Nanobody design against a Desulfovibrionaceae transposase family protein

Target, possibly a single domain of the protein: MKDTDLYFRILGLTEPWFVEAVELDTAEGRVDIRVEHGPGVRWFCPTCGRELACRDHAEPRVWRHLDTCQFKTFLHARIPRVDCPEHGVLQVNVPWAESKARFTILMERLIIDVLTECATVTGARRILRITWDEAWGVMERAVRRGRERKQSNPSRYLGVDEKAFRKGTTM

Starting nanobody, numbered sequentially along the chain: QVQLQESGGGLVQAGGSLRLSCVASGRILSTNIAVWFRQAPGKERKFVAAISNYGDDYAESVKGRFTISRDNAKNTVHLQMNSLKPEDTAVYYCHSLDFAAGEIYWGKGTQVTVSS

Predicted starting complex, target first:
């Protein structure tokens, strides 16, 4: 199995996304994965969902993903931008991360889970090998997401992130 | 609505001490994590210290010099800052998250200036 095929599967990617390259640096203890998309793909306005052609791409971005064994894993991509007639030039949504996030969705979920089970943010961040500010930033984002869901659909909000630090018990 | 108010900032010589206070209009500081952040001009906001029911935590740059504490009777959190250095110069912010209520609280900040 090629390394690109392996990461395509374990990242849970689907068309139009594919893994172009995987680079292992054993000395620096990291894996860098470049994700790209095929030509001629149509995208969706993140605000209204209108189907649009690719206008261009944003600058390359990097997301920290779940570790590969002992190696930190980084996802690299250039997010397509669309020119929505109503909302202007916007980056599209990608399946692995929320807008403006520095971590993949799966990594943020792990961070929240570890913070829920650890007695202190410092202990959790050492296990995760992130900074205190990064750990807290993920938690603040989780609270903000919960607030937005309550405002738009308050009767259905049951997010795990809303209860992460309150007691450190079941949710 | 709950608000946070910092006090105790000022100008101090290197090696000196200051005691910051953060008072909340509600009981959020005694039931949630309370955090001090600081922001130097042109820099991003950085963690300084935090206190919760599980204990306290500090940034490495302030360990042994700063002590966070809280006074539940006064709904107040303090930051005792000793052996101050010029690099401690920043606006200091009191902060808390209430996960159950889904609320984010920030104070307006208090300036700390450490002269060499």

All structures and binding effects here are predicted, not measured.

Round 1. The template, meaning the best design so far, is the starting nanobody. It has no reliable docked position, so its CDR3 residue His95 has no known partner. If H95F were made, would predicted binding suffer? Result: Yes, it would. The variant also fails to dock reliably, so contacts cannot explain the loss.

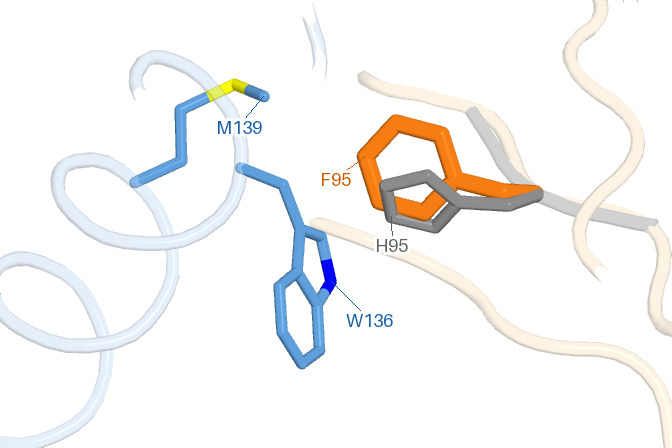
H95F near target Trp136 and Met139, with the old binder laid onto the new pose; in close-ups, old side chains are gray, new ones orange and target residues blue. Here and below, any dashes link polar atoms that lie close in one sampled model; some don't hold up in repeat predictions, and the text doesn't count them.

Round 2. Binder Ala101, in CDR3, likewise has no assignable contacts. What does A101G do to target engagement? Result: Probably nothing, according to the prediction. Removing the methyl group leaves the placement uncertain, and the template stays.

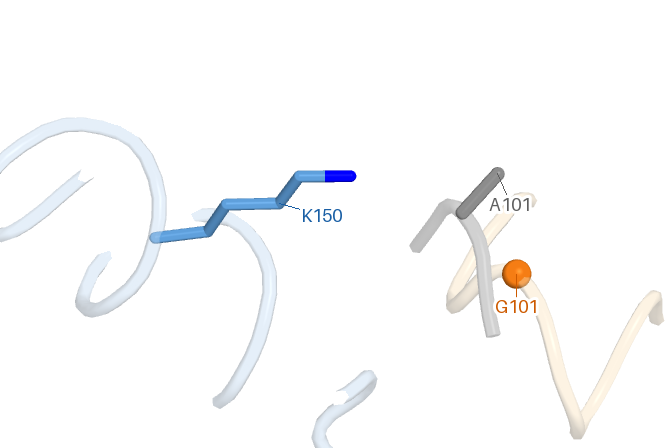
A101G near target Lys150.

Round 3. Does F99L, which replaces a CDR3 aromatic ring with no established partner, bring stronger predicted binding? Result: No, it about matches the template. With neither design reliably docked, this says little about what the position needs.

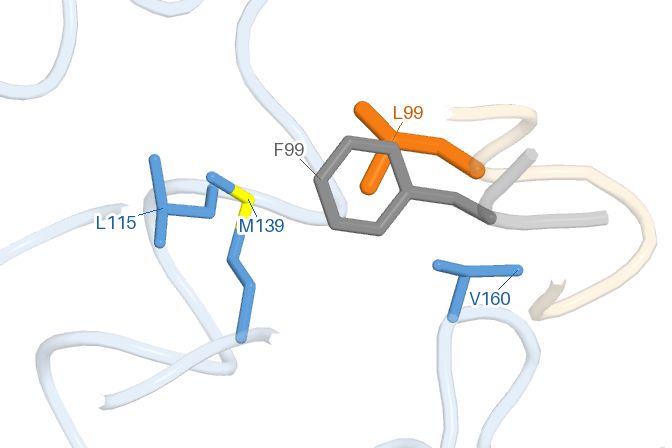
F99L near target Leu115, Met139 and Val160, with the old binder laid onto the new pose.

Round 4. Binder Ser52, in CDR2, has no defined contacts either. Would S52E harm predicted binding? Result: No, it would improve it, and a credible complex appears. Glu52 rests against target Thr120 and Val121, hydrogen bonding to the backbone of Val121 and Thr122 and to the Thr122 side chain. Here a target loop enters a helix, where exposed backbone NH groups plausibly welcome a carboxylate. S52E joins the template.

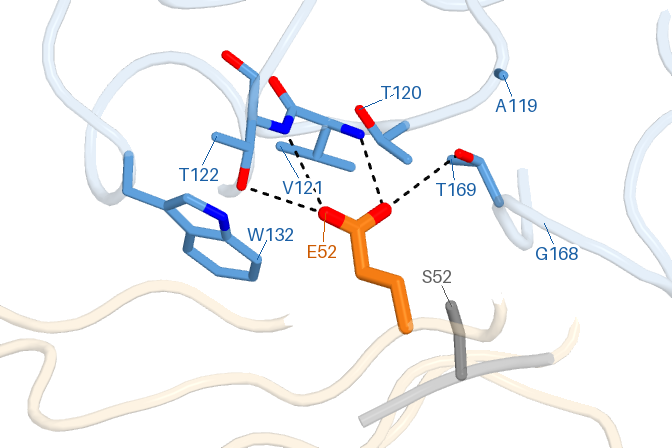
S52E beside target Thr120, Val121, Thr122 and Trp132.

Round 5. Binder Ala50, in CDR2, lies against target Trp132. Predict the consequence of A50M. Result: Engagement is expected to stay about the same. Met50 still meets Trp132, but the nanobody shifts: its Ile33 and Val35 leave target Trp136, and its Phe47 leaves target Asp133. The longer chain seems to fit at the expense of other packing, and it is not kept.

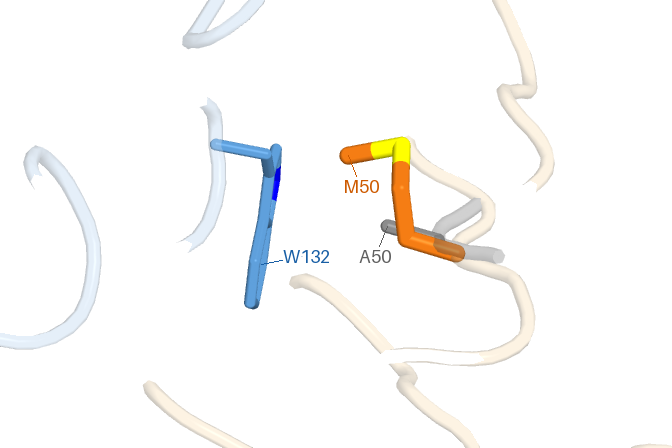
A50M beside target Trp132.

Round 6. Binder Thr31, in CDR1, makes no lasting contact with the target. Does T31Q strengthen modelled binding? Result: No, it matches the template and is set aside. Gln31 finds no steady partner either, suggesting a peripheral position, although binder Ile33 loses contact with target Trp132.

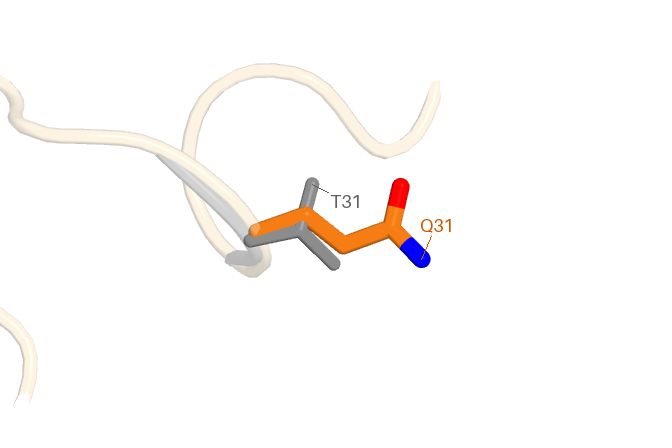
T31Q, with the old binder laid onto the new pose and no target residue close enough to draw.

Round 7. Binder Ala50 touches target Trp132, while CDR3 Leu97 lies against target Trp136, Met139 and Glu140. If A50Q and L97G were made together, would predicted binding suffer? Result: Yes, and the docking becomes unreliable. Glycine removes a hydrophobic side chain, and glutamine puts a polar group beside an aromatic ring. Either could be responsible.

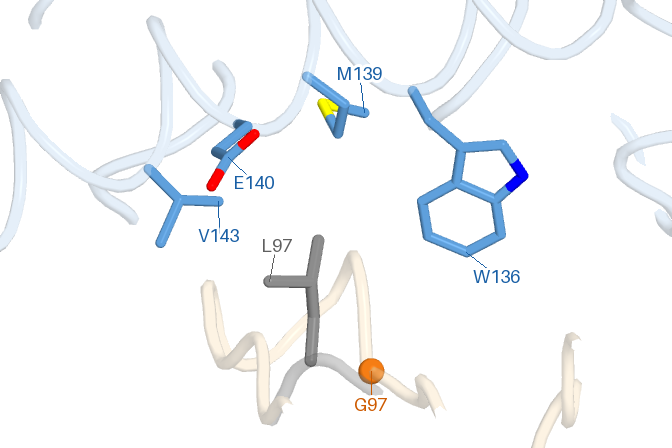
L97G near target Trp136, Met139, Glu140 and Val143.

Round 8. Binder Glu52 hydrogen bonds to target Val121 and Thr122. What does E52L do to engagement? Result: It is predicted to be far weaker, with no dependable binding arrangement. Leucine offers bulk but cannot accept hydrogen bonds, which suggests that those bonds anchor the nanobody.

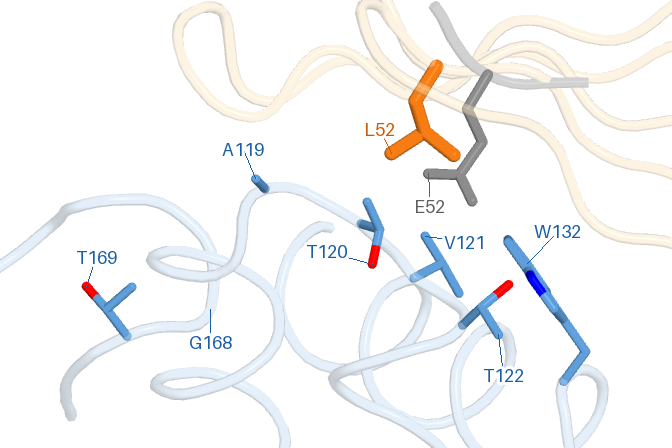
E52L near target Thr120, Val121 and Thr122.

Round 9. Binder Asn32, in CDR1, has no steady partner, and Glu52 holds target Val121 and Thr122. Do N32R and E52N together give stronger predicted binding? Result: No, it weakens, and the placement becomes uncertain. A neutral amide may be a poor substitute for the carboxylate, but the arginine could also contribute.

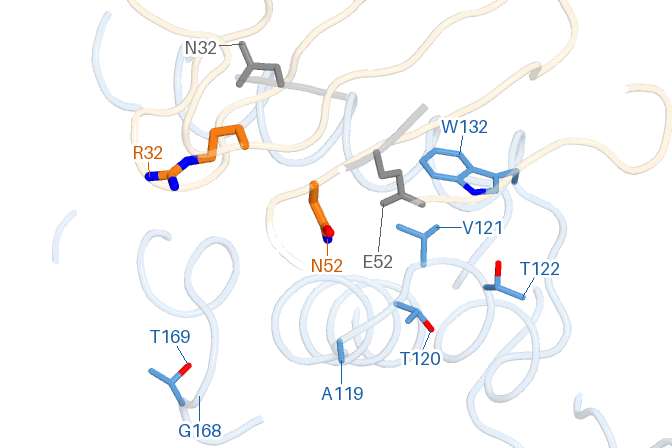
E52N and N32R, with target Thr120, Val121, Thr122 and Trp132.

Round 10. Would replacing binder Ala50, next to target Trp132, through A50Y harm modelled binding? Result: Yes, and the complex is no longer well defined. Since methionine is tolerated with a shift, the space may admit a flexible chain but not a rigid, bulky ring.

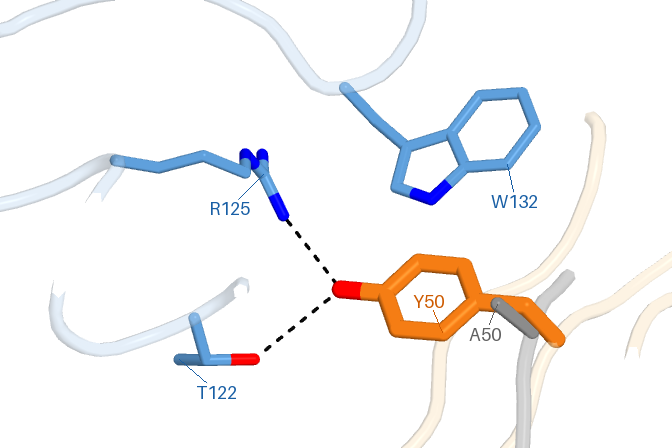
A50Y near target Thr122, Arg125 and Trp132.

Round 11. Predict the consequence of E52D, which shortens the binder's acid at target Thr120, Val121 and Thr122. Result: Engagement is computed to be about unchanged. Asp52 keeps the hydrogen bonds but loses packing against Val121, and the nanobody shifts. Binder Ile33 now meets target Val121, Phe99 meets target Leu115, and the Gly102 backbone bonds to target Arg147. Meanwhile, binder Asp57 and Ile104 lose target Thr122 and Arg144, respectively. The carboxylate apparently matters more than its reach. The template keeps Glu52.

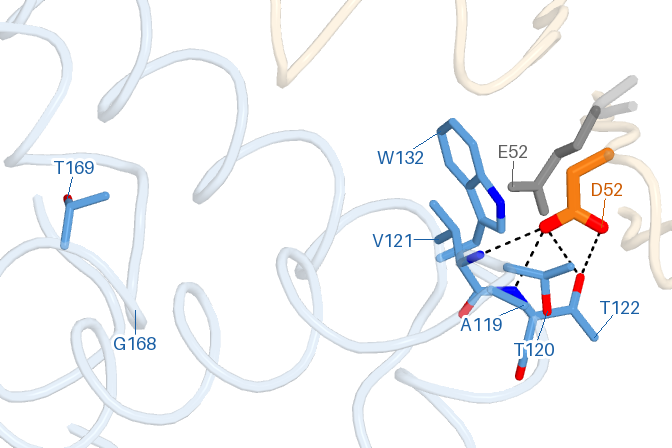
E52D beside target Thr120, Val121 and Thr122.

Round 12. Binder Ile33, in CDR1, sits against target Trp132 and Trp136. Does I33P bring stronger predicted binding? Result: Yes, far stronger. Pro33 touches the same tryptophans, while binder Glu52 gains a hydrogen bond to Trp132 and binder Asp57 loses its bond to target Thr122. Proline may fit the aromatic surface more snugly and stiffen the loop, though the contacts alone hardly explain so large a gain. I33P is carried forward.

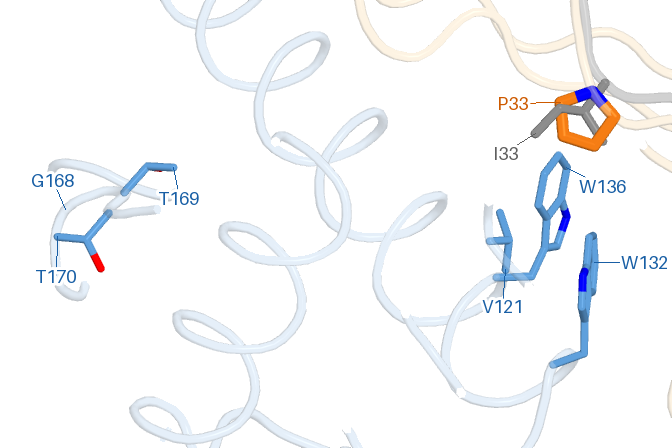
I33P beside target Val121, Trp132 and Trp136.

Round 13. In CDR3, Ser96 only grazes target Trp136, and Phe99 lies against target Met139 and Val143. If S96R and F99Y were made, would predicted binding suffer? Result: Yes, severely. Arg96 still just brushes Trp136. Tyr99 keeps Met139 but trades Val143 for target Phe165, and binder Ile104 gains target Glu140. The hydroxyl may suit this nonpolar patch poorly, or the arginine may disturb CDR3; the pair cannot be separated.

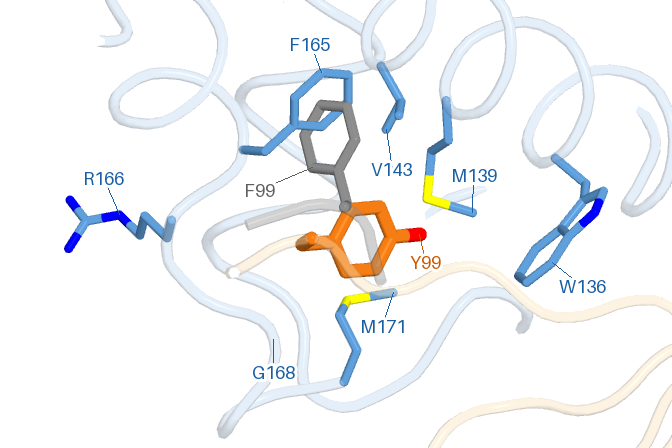
F99Y near target Met139, Val143 and Phe165, with the old binder laid onto the new pose.

Round 14. Binder Asp57, in CDR2, forms a salt bridge with target Arg125 and touches target Trp132. Binder Leu97 meets target Trp136, Met139 and Glu140. What do D57G and L97I together do to engagement? Result: It is predicted to strengthen. Ile97 keeps leucine's partners, while Gly57 gives up the salt bridge and scarcely reaches Trp132. Binder Arg45 gains a salt bridge with Glu140, and Phe99 adds target Leu115 and Ala142. At Trp132, binder Val35 loses its packing and Glu52 its hydrogen bond. Better seating of CDR3 may outweigh these losses, but neither change can be credited alone. Both enter the template.

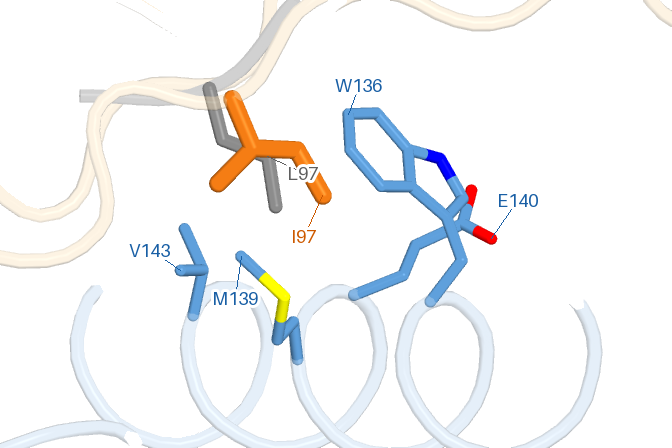
L97I beside target Trp136, Met139, Glu140 and Val143.

Round 15. Binder Gly55, in CDR2, is only just in reach of target Thr122. Does G55D give stronger modelled binding? Result: No, it matches the template and is not kept. Asp55 packs against and hydrogen bonds to target Thr122 and Trp132, and forms a salt bridge with target Arg125. The cost of stripping water from the charge may offset these additions.

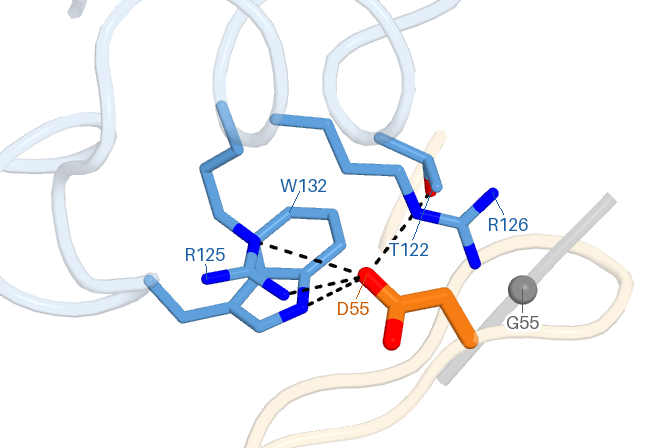
G55D beside target Thr122, Arg125 and Trp132.

Round 16. Binder Val35, in CDR1, touches target Trp136, and Glu52 still bonds to target Val121 and Thr122. If V35I and E52S were made, would predicted binding suffer? Result: Yes, greatly, and reliable docking is lost. Removing the carboxylate is the likely cause, in line with the other variants at position 52, but the larger Ile35 is not tested alone.

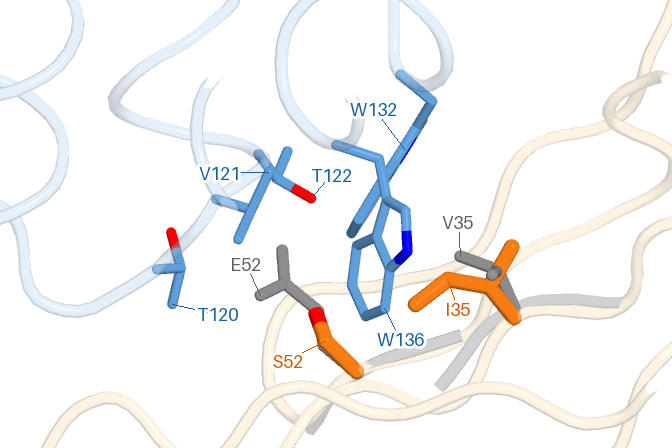
E52S and V35I near target Val121, Thr122, Trp132 and Trp136, with the variant laid onto the earlier design's pose.

The best design comes from round 14 and carries I33P, S52E, D57G and L97I. It is predicted to bind far better than the start, through a confidently modelled interface.

Final sequence: QVQLQESGGGLVQAGGSLRLSCVASGRILSTNPAVWFRQAPGKERKFVAAIENYGDGYAESVKGRFTISRDNAKNTVHLQMNSLKPEDTAVYYCHSIDFAAGEIYWGKGTQVTVSS

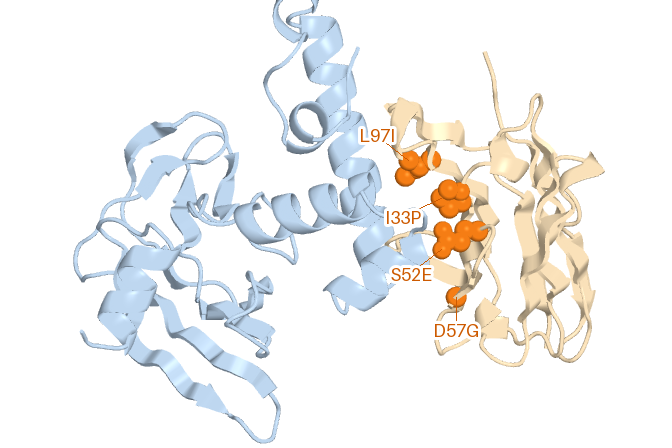
The final complex, with the target pale blue, the binder pale orange and side chains that differ from the start as orange spheres.

Against this target, the predictions favor an acid at binder position 52, glutamate or aspartate, to bond with target Val121 and Thr122. They also favor compact nonpolar residues around target Trp132 and Trp136: binder Pro33, Val35 and Ala50, supported by Phe37, Phe47 and His95. Along the same target helix, from Trp136 to Arg144, the preferred design lays hydrophobic Ile97, Phe99 and Ile104, with Phe99 also reaching target Leu115 and Thr116. Binder Arg45 and Glu103 pair with target Glu140 and Arg147, though neither is tested directly.

The predictions argue against losing the acid at 52, placing tyrosine at 50 or placing phenylalanine at 95, the last judged only without reliable docking. A50Q with L97G and S96R with F99Y are disfavored as pairs. A salt bridge to target Arg125 appears optional, and extra contacts alone do not guarantee stronger predicted binding.